A binder for this site on a Terrabacteria group lipoprotein has a mixed surface to satisfy. It must cover small hydrophobic side chains on a helix and aromatic rings on nearby loops, while finding partners for a lysine and a glutamate that are costly to take out of water.

Target sequence: MAISVANSRYGKILVDGFGRTLYLFDIERDRVPLCNGVCAVAWPPLLAPGGVASAPELDQALVATAVRNDGSSQLTYNRHPLYYYAGDHSAGEIKCQAVIEFGGGWYVIDAQGNKISTP

Starting nanobody: QVQLVESGGGLAKPGGSLRLSCVATGTIYYIIAMGWYRQAPGKDRELVAEIIARTRIDYADSVKGRFTISRDDAKNAVYLQMSDLKSEDTAVYYCNIHGIGERGGRLSSEDYWGQGTRVTVSS

All structures and binding effects here are computed, not measured, and reflect how a predictive model judges the interface. Numbering runs sequentially along each chain, and every swap is in the binder.

What happens with Y29F/S108V, when Y29 in CDR1 has no consistent partner and S108 in CDR3 only grazes target V41?

Prediction: The modelled interaction gets stronger, and this variant becomes the current lead. F29 brushes target V38, V108 still grazes V41, and binder I32 gains target A86. Less polar side chains may suit the hydrophobic helix, though neither swap can be credited alone.

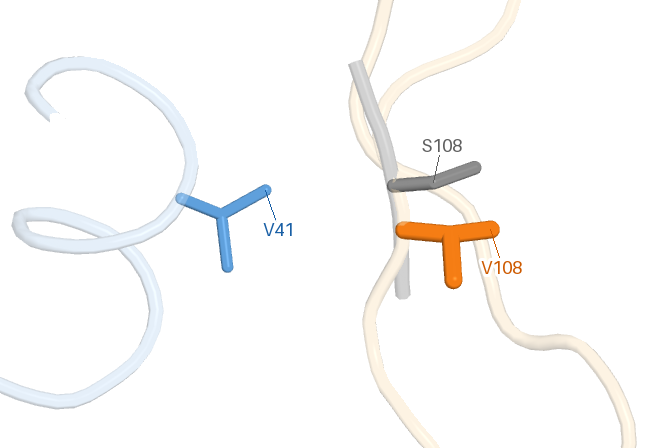
S108V beside target V41, with the old side chain gray, the new one orange and the target blue. In every panel, a dashed line is a polar contact in that particular model; the text goes by what most predictions agree on, which may be fewer bonds.

Binder Y30 in CDR1 lies against target V38, A42, E101 and F102 and hydrogen-bonds to E101. What does Y30T do?

Prediction: It ranks far lower. Of those partners, threonine keeps only V38, probably because it is too short to span the patch.

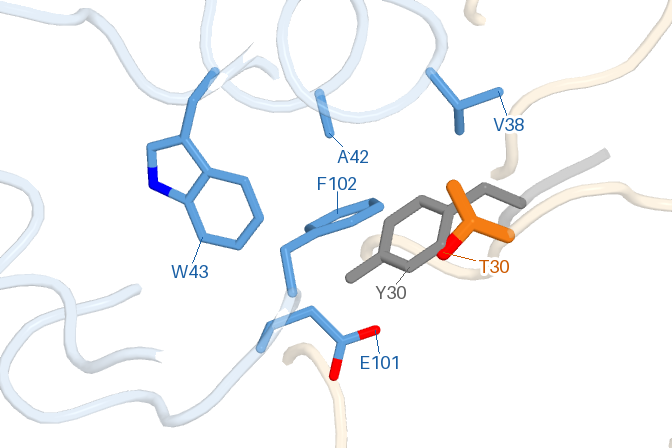
Y30T with target V38, A42, E101 and F102.

How does L107M fare, given that this CDR3 leucine rests on target V38?

Prediction: Predicted binding is reduced. Methionine also rests on V38, so the contacts do not explain the drop.

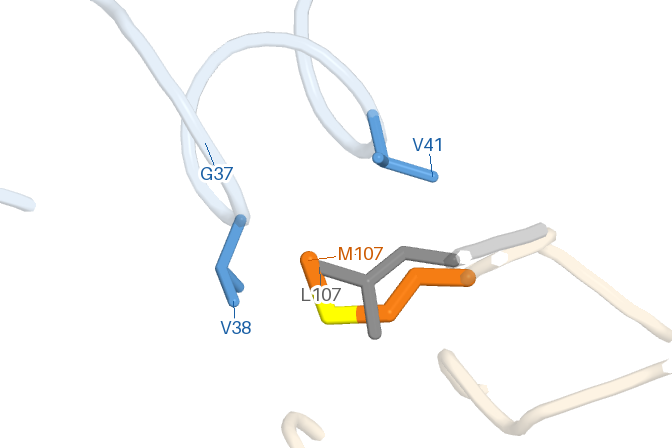
L107M with target G37, V38 and V41.

Binder I32 in CDR1 meets target A42, Y85 and A86, while I52 in CDR2 meets Y85 and K95. What follows from I32D/I52F?

Prediction: The variant ranks far lower and cannot be placed reliably on the target. Burying a charge at 32 or crowding position 52 could each be responsible.

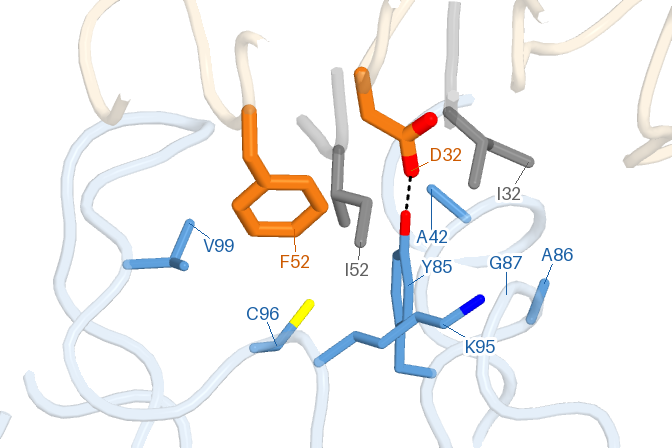
I32D/I52F with target A42, Y85, A86 and K95.

In CDR2, E50 forms a salt bridge with target K95, and A53 skims target Y85, V99 and E101. What about E50K/A53T?

Prediction: The modelled interaction gets much weaker. K50 finds no stable partner, T53 meets target F102, and the binder shifts, losing its R54 salt bridge to target E101. Repulsion between the lysines is a plausible contributor.

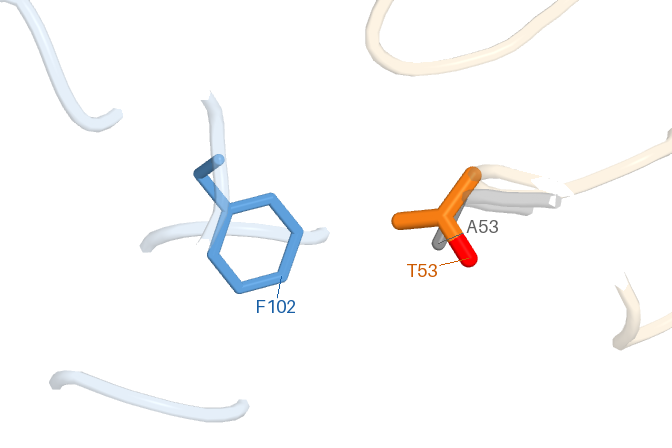
A53T beside target F102, with the old binder laid onto the new pose.

Binder H98 in CDR3 sits against target A86. How does H98T compare?

Prediction: It is predicted to bind more weakly. Threonine contacts target H89 instead and hydrogen-bonds to it, while binder I100 loses target A42. The new bond apparently does not repay the lost packing.

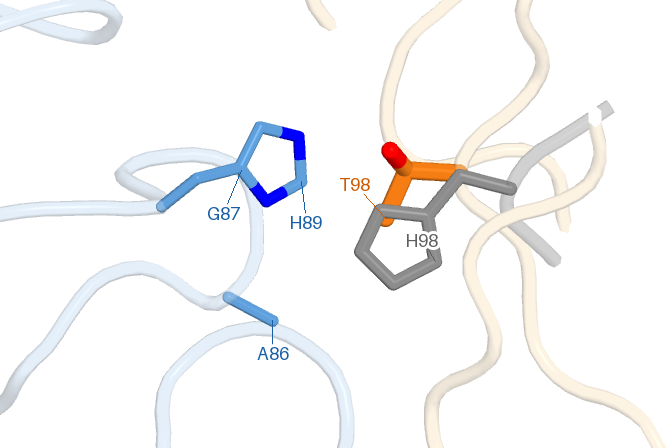
H98T with target A86, G87 and H89.

And if H98S puts serine at that same contact with target A86?

Prediction: This ranks lower than the current lead. Serine makes only slight contact with target H89 and may be too small to fill the space.

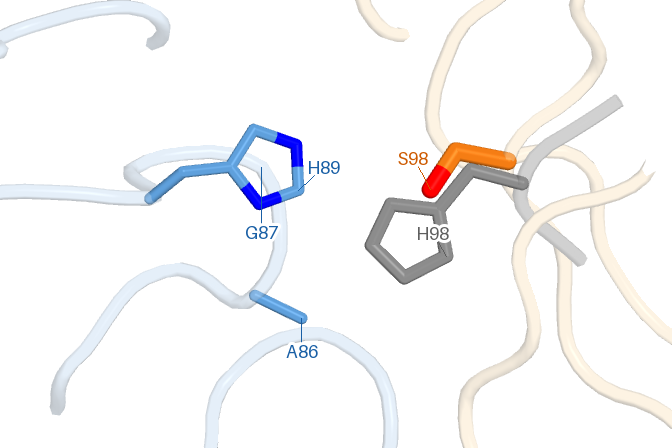
H98S with target A86, G87 and H89.

What comes of Y30W/S109T, which changes the tyrosine bonded to target E101 and a CDR3 serine grazing target V41?

Prediction: Computed binding is reduced. Tryptophan keeps target V38 and F102 but loses A42 and E101, while T109 brushes V41 and A86. The tyrosine hydroxyl may be missed, although the swaps are not separated.

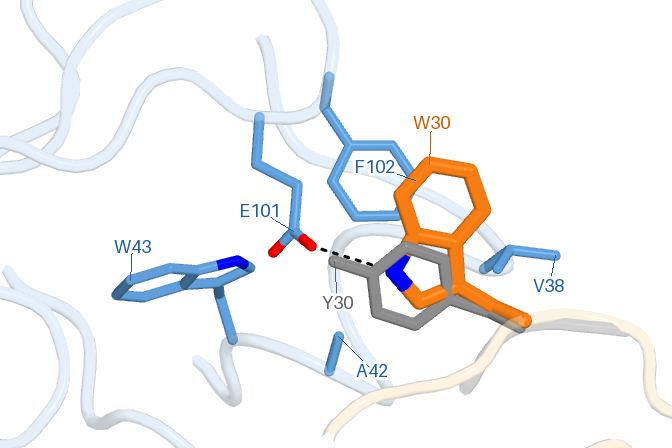
Y30W with target V38, A42, E101 and F102.

Y30R/I52P replaces the ring spanning target V38 and F102 and the isoleucine against target Y85 and K95. How does the interface respond?

Prediction: The design ranks far lower, with no dependable binding geometry. Arginine may suit the largely hydrophobic patch poorly, and proline may distort CDR2.

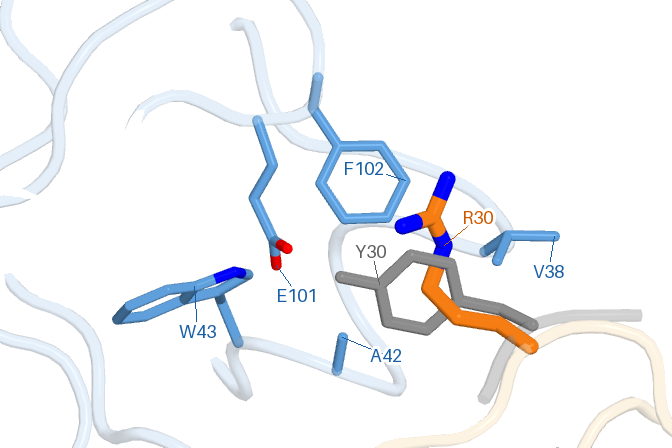
Y30R with target V38, A42, E101 and F102.

In CDR2, R54 pairs with target E101, while R56 touches target K95 and bonds to the I94 backbone, close to the positive R9. What does R54Y/R56I bring?

Prediction: Predicted binding is greatly reduced. Y54 hardly reaches E101, and I56 settles against target C96 and V99. The new hydrophobic contacts seem a poor trade for a salt bridge and a hydrogen bond.

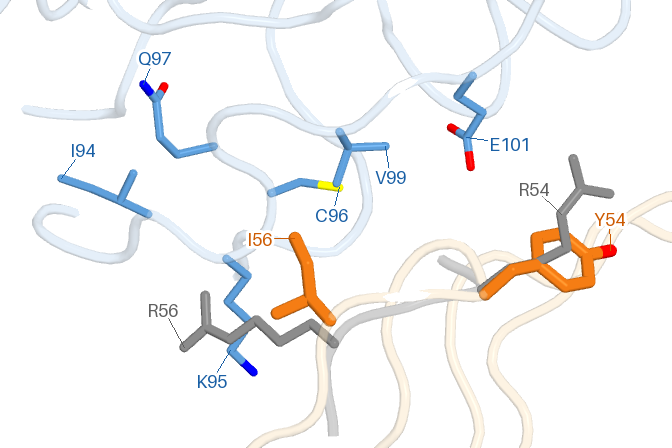
R54Y/R56I with target I94, K95, C96, V99 and E101.

What about R56Y/V108L, changing that arginine beside target K95 and the valine at the edge of target V41?

Prediction: Predicted binding is essentially unchanged, so the current lead stays. Y56 keeps K95 and L108 grazes V41. Binder F29 and Y30 gain packing with target V38 and W43, respectively, perhaps offsetting the loss of the Y30 hydrogen bond and the E50 salt bridge.

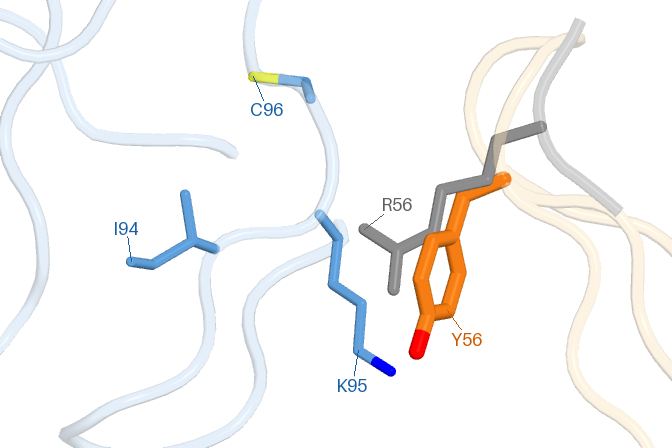
R56Y with target I94, K95 and C96.

Y30R/I32Y alters two CDR1 residues that together cover target V38, A42, Y85, A86, E101 and F102. Where does it rank?

Prediction: It falls far below the current lead, and its placement is too uncertain to read contacts from. Adding charge and bulk here probably spoils the fit.

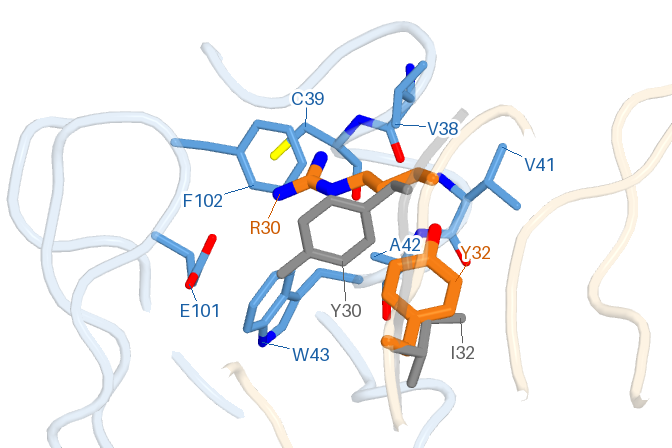
Y30R/I32Y laid onto the earlier design's pose, with target V38, A42, E101 and F102.

Binder H98 contacts target A86, and L107 contacts target V38. What does H98Y/L107V do?

Prediction: The modelled interaction weakens. Y98 keeps A86 and adds target H89, while V107 meets V41 instead of V38. Either the larger ring or the shorter reach at 107 could be the cause.

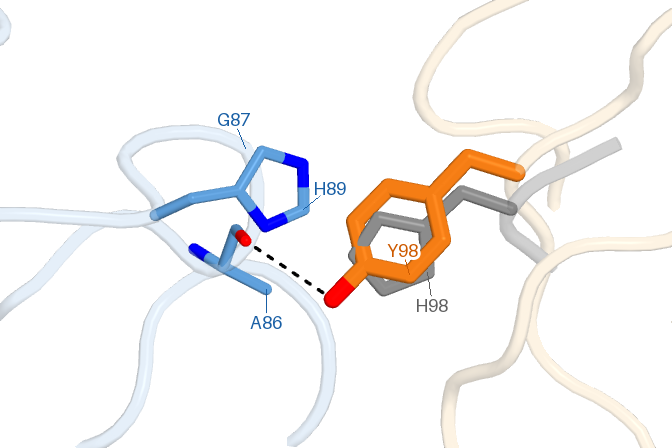
H98Y with target A86, G87 and H89.

I32Y/A53T enlarges both the residue on target A42, Y85 and A86 and the alanine near target V99 and E101. What is the effect?

Prediction: This variant is predicted to bind much more weakly. Y32 lies along target Y85, A86 and G87, and T53 meets V99. Binder E50 loses its salt bridge, and binder H98 and I100 lose target A86 and V38, suggesting that the bulk displaces neighbours.

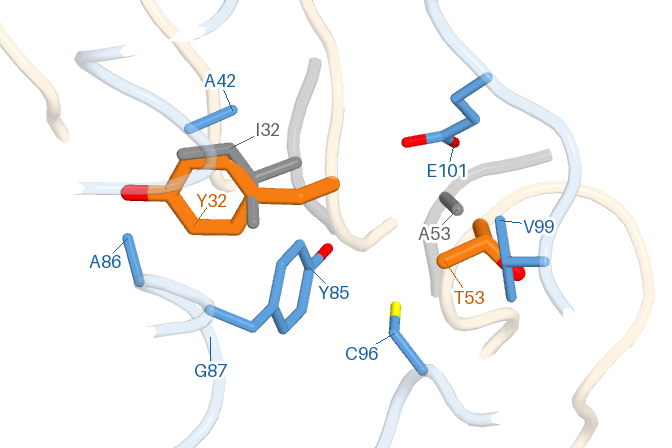
I32Y/A53T with target A42, Y85, A86, G87 and V99.

How does H98V/V108A fare, trimming the side chains next to target A86 and V41?

Prediction: It ranks lower. V98 skims target G87 and H89, and A108 still grazes V41. Binder Y37 and D111 gain hydrogen bonds to target K95 and H89, but binder Y30 and I100 both lose target A42, which may matter more here.

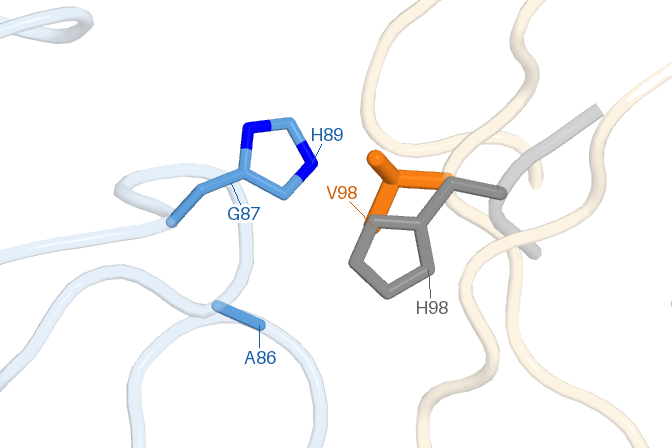
H98V with target A86, G87 and H89.

What if H98L replaces the histidine on target A86 with leucine?

Prediction: Predicted binding is greatly improved, making this the current lead. Leucine lightly touches target Y85, A86 and G87. Binder Y37 bonds to target K95, binder T55 bonds to the backbone of target I100, and binder I52 gains target V99, although CDR1 gives up some contacts. Unlike the other replacements at 98, leucine stays clear of target H89. Its shape may let the binder seat better, since its own faint contacts hardly explain the gain.

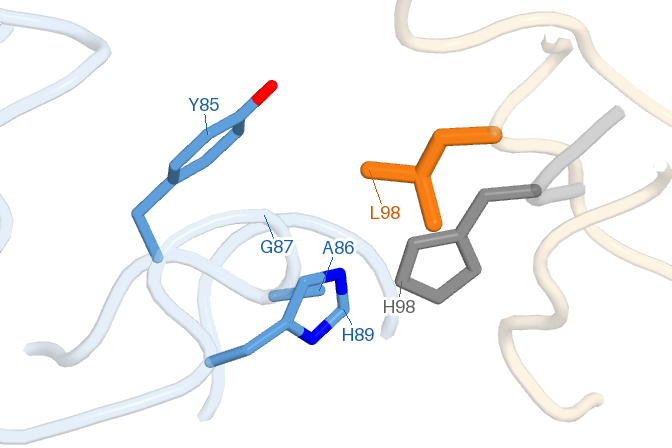
H98L with target Y85, A86, G87 and H89.

Binder R56 now rests on target V99 and bonds to the Q97 backbone, still near R9. What does R56K change?

Prediction: It ranks about the same and is not kept. Lysine holds V99 and Q97 and adds a bond to the target K95 backbone, while binder T55 loses target I100. These changes may roughly cancel.

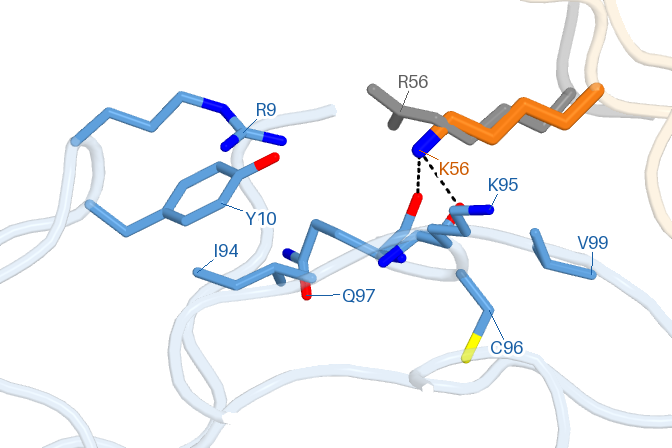
R56K with target R9, K95, Q97 and V99.

Binder I100 in CDR3 covers target V38 and V41. How does I100Y compare?

Prediction: The modelled interaction becomes far weaker. Tyrosine keeps both partners and bonds to the V38 backbone, but binder Y30 loses target F102 and binder T55 loses target I100. The ring probably makes room for itself at their expense.

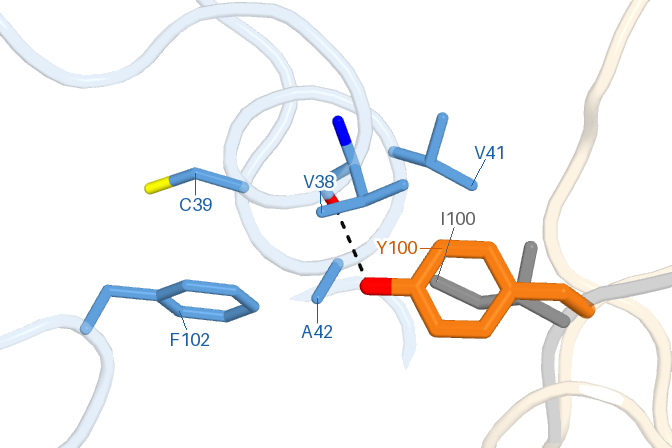
I100Y with target V38, V41, A42 and F102.

The best design overall carries Y29F/H98L/S108V. It is predicted to bind much more tightly than the start, with a confidently modelled interface.

Final sequence: QVQLVESGGGLAKPGGSLRLSCVATGTIFYIIAMGWYRQAPGKDRELVAEIIARTRIDYADSVKGRFTISRDDAKNAVYLQMSDLKSEDTAVYYCNILGIGERGGRLVSEDYWGQGTRVTVSS

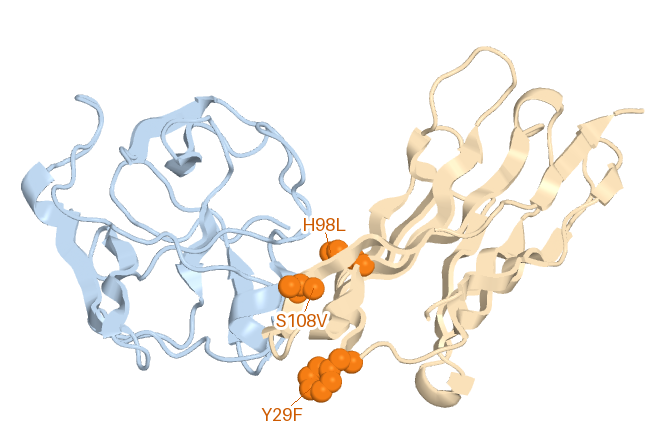
The final complex, with the target pale blue, the binder pale orange and the Y29F/H98L/S108V side chains as orange spheres.

The predictions favor a binder that covers the target helix around V38, V41 and A42 with hydrophobic side chains, supplied by F29, Y30, I32, I100 and L107. Tyrosine suits position 30, where it also reaches target E101 and F102. At 98, leucine is clearly preferred among the residues tried.

On the polar side, they favor binder E50 and framework Y37 facing target K95, with binder T55 and R56 bonding to the target backbone; lysine serves about equally at 56. The swaps to avoid are threonine at 30, small polar residues at 98, tyrosine at 100 and methionine at 107. Paired swaps also argue, less directly, against charge or bulk at 32, reversing the charge at 50 and removing both CDR2 arginines. In these models, a new hydrogen bond is no guarantee of a gain when the surrounding packing suffers.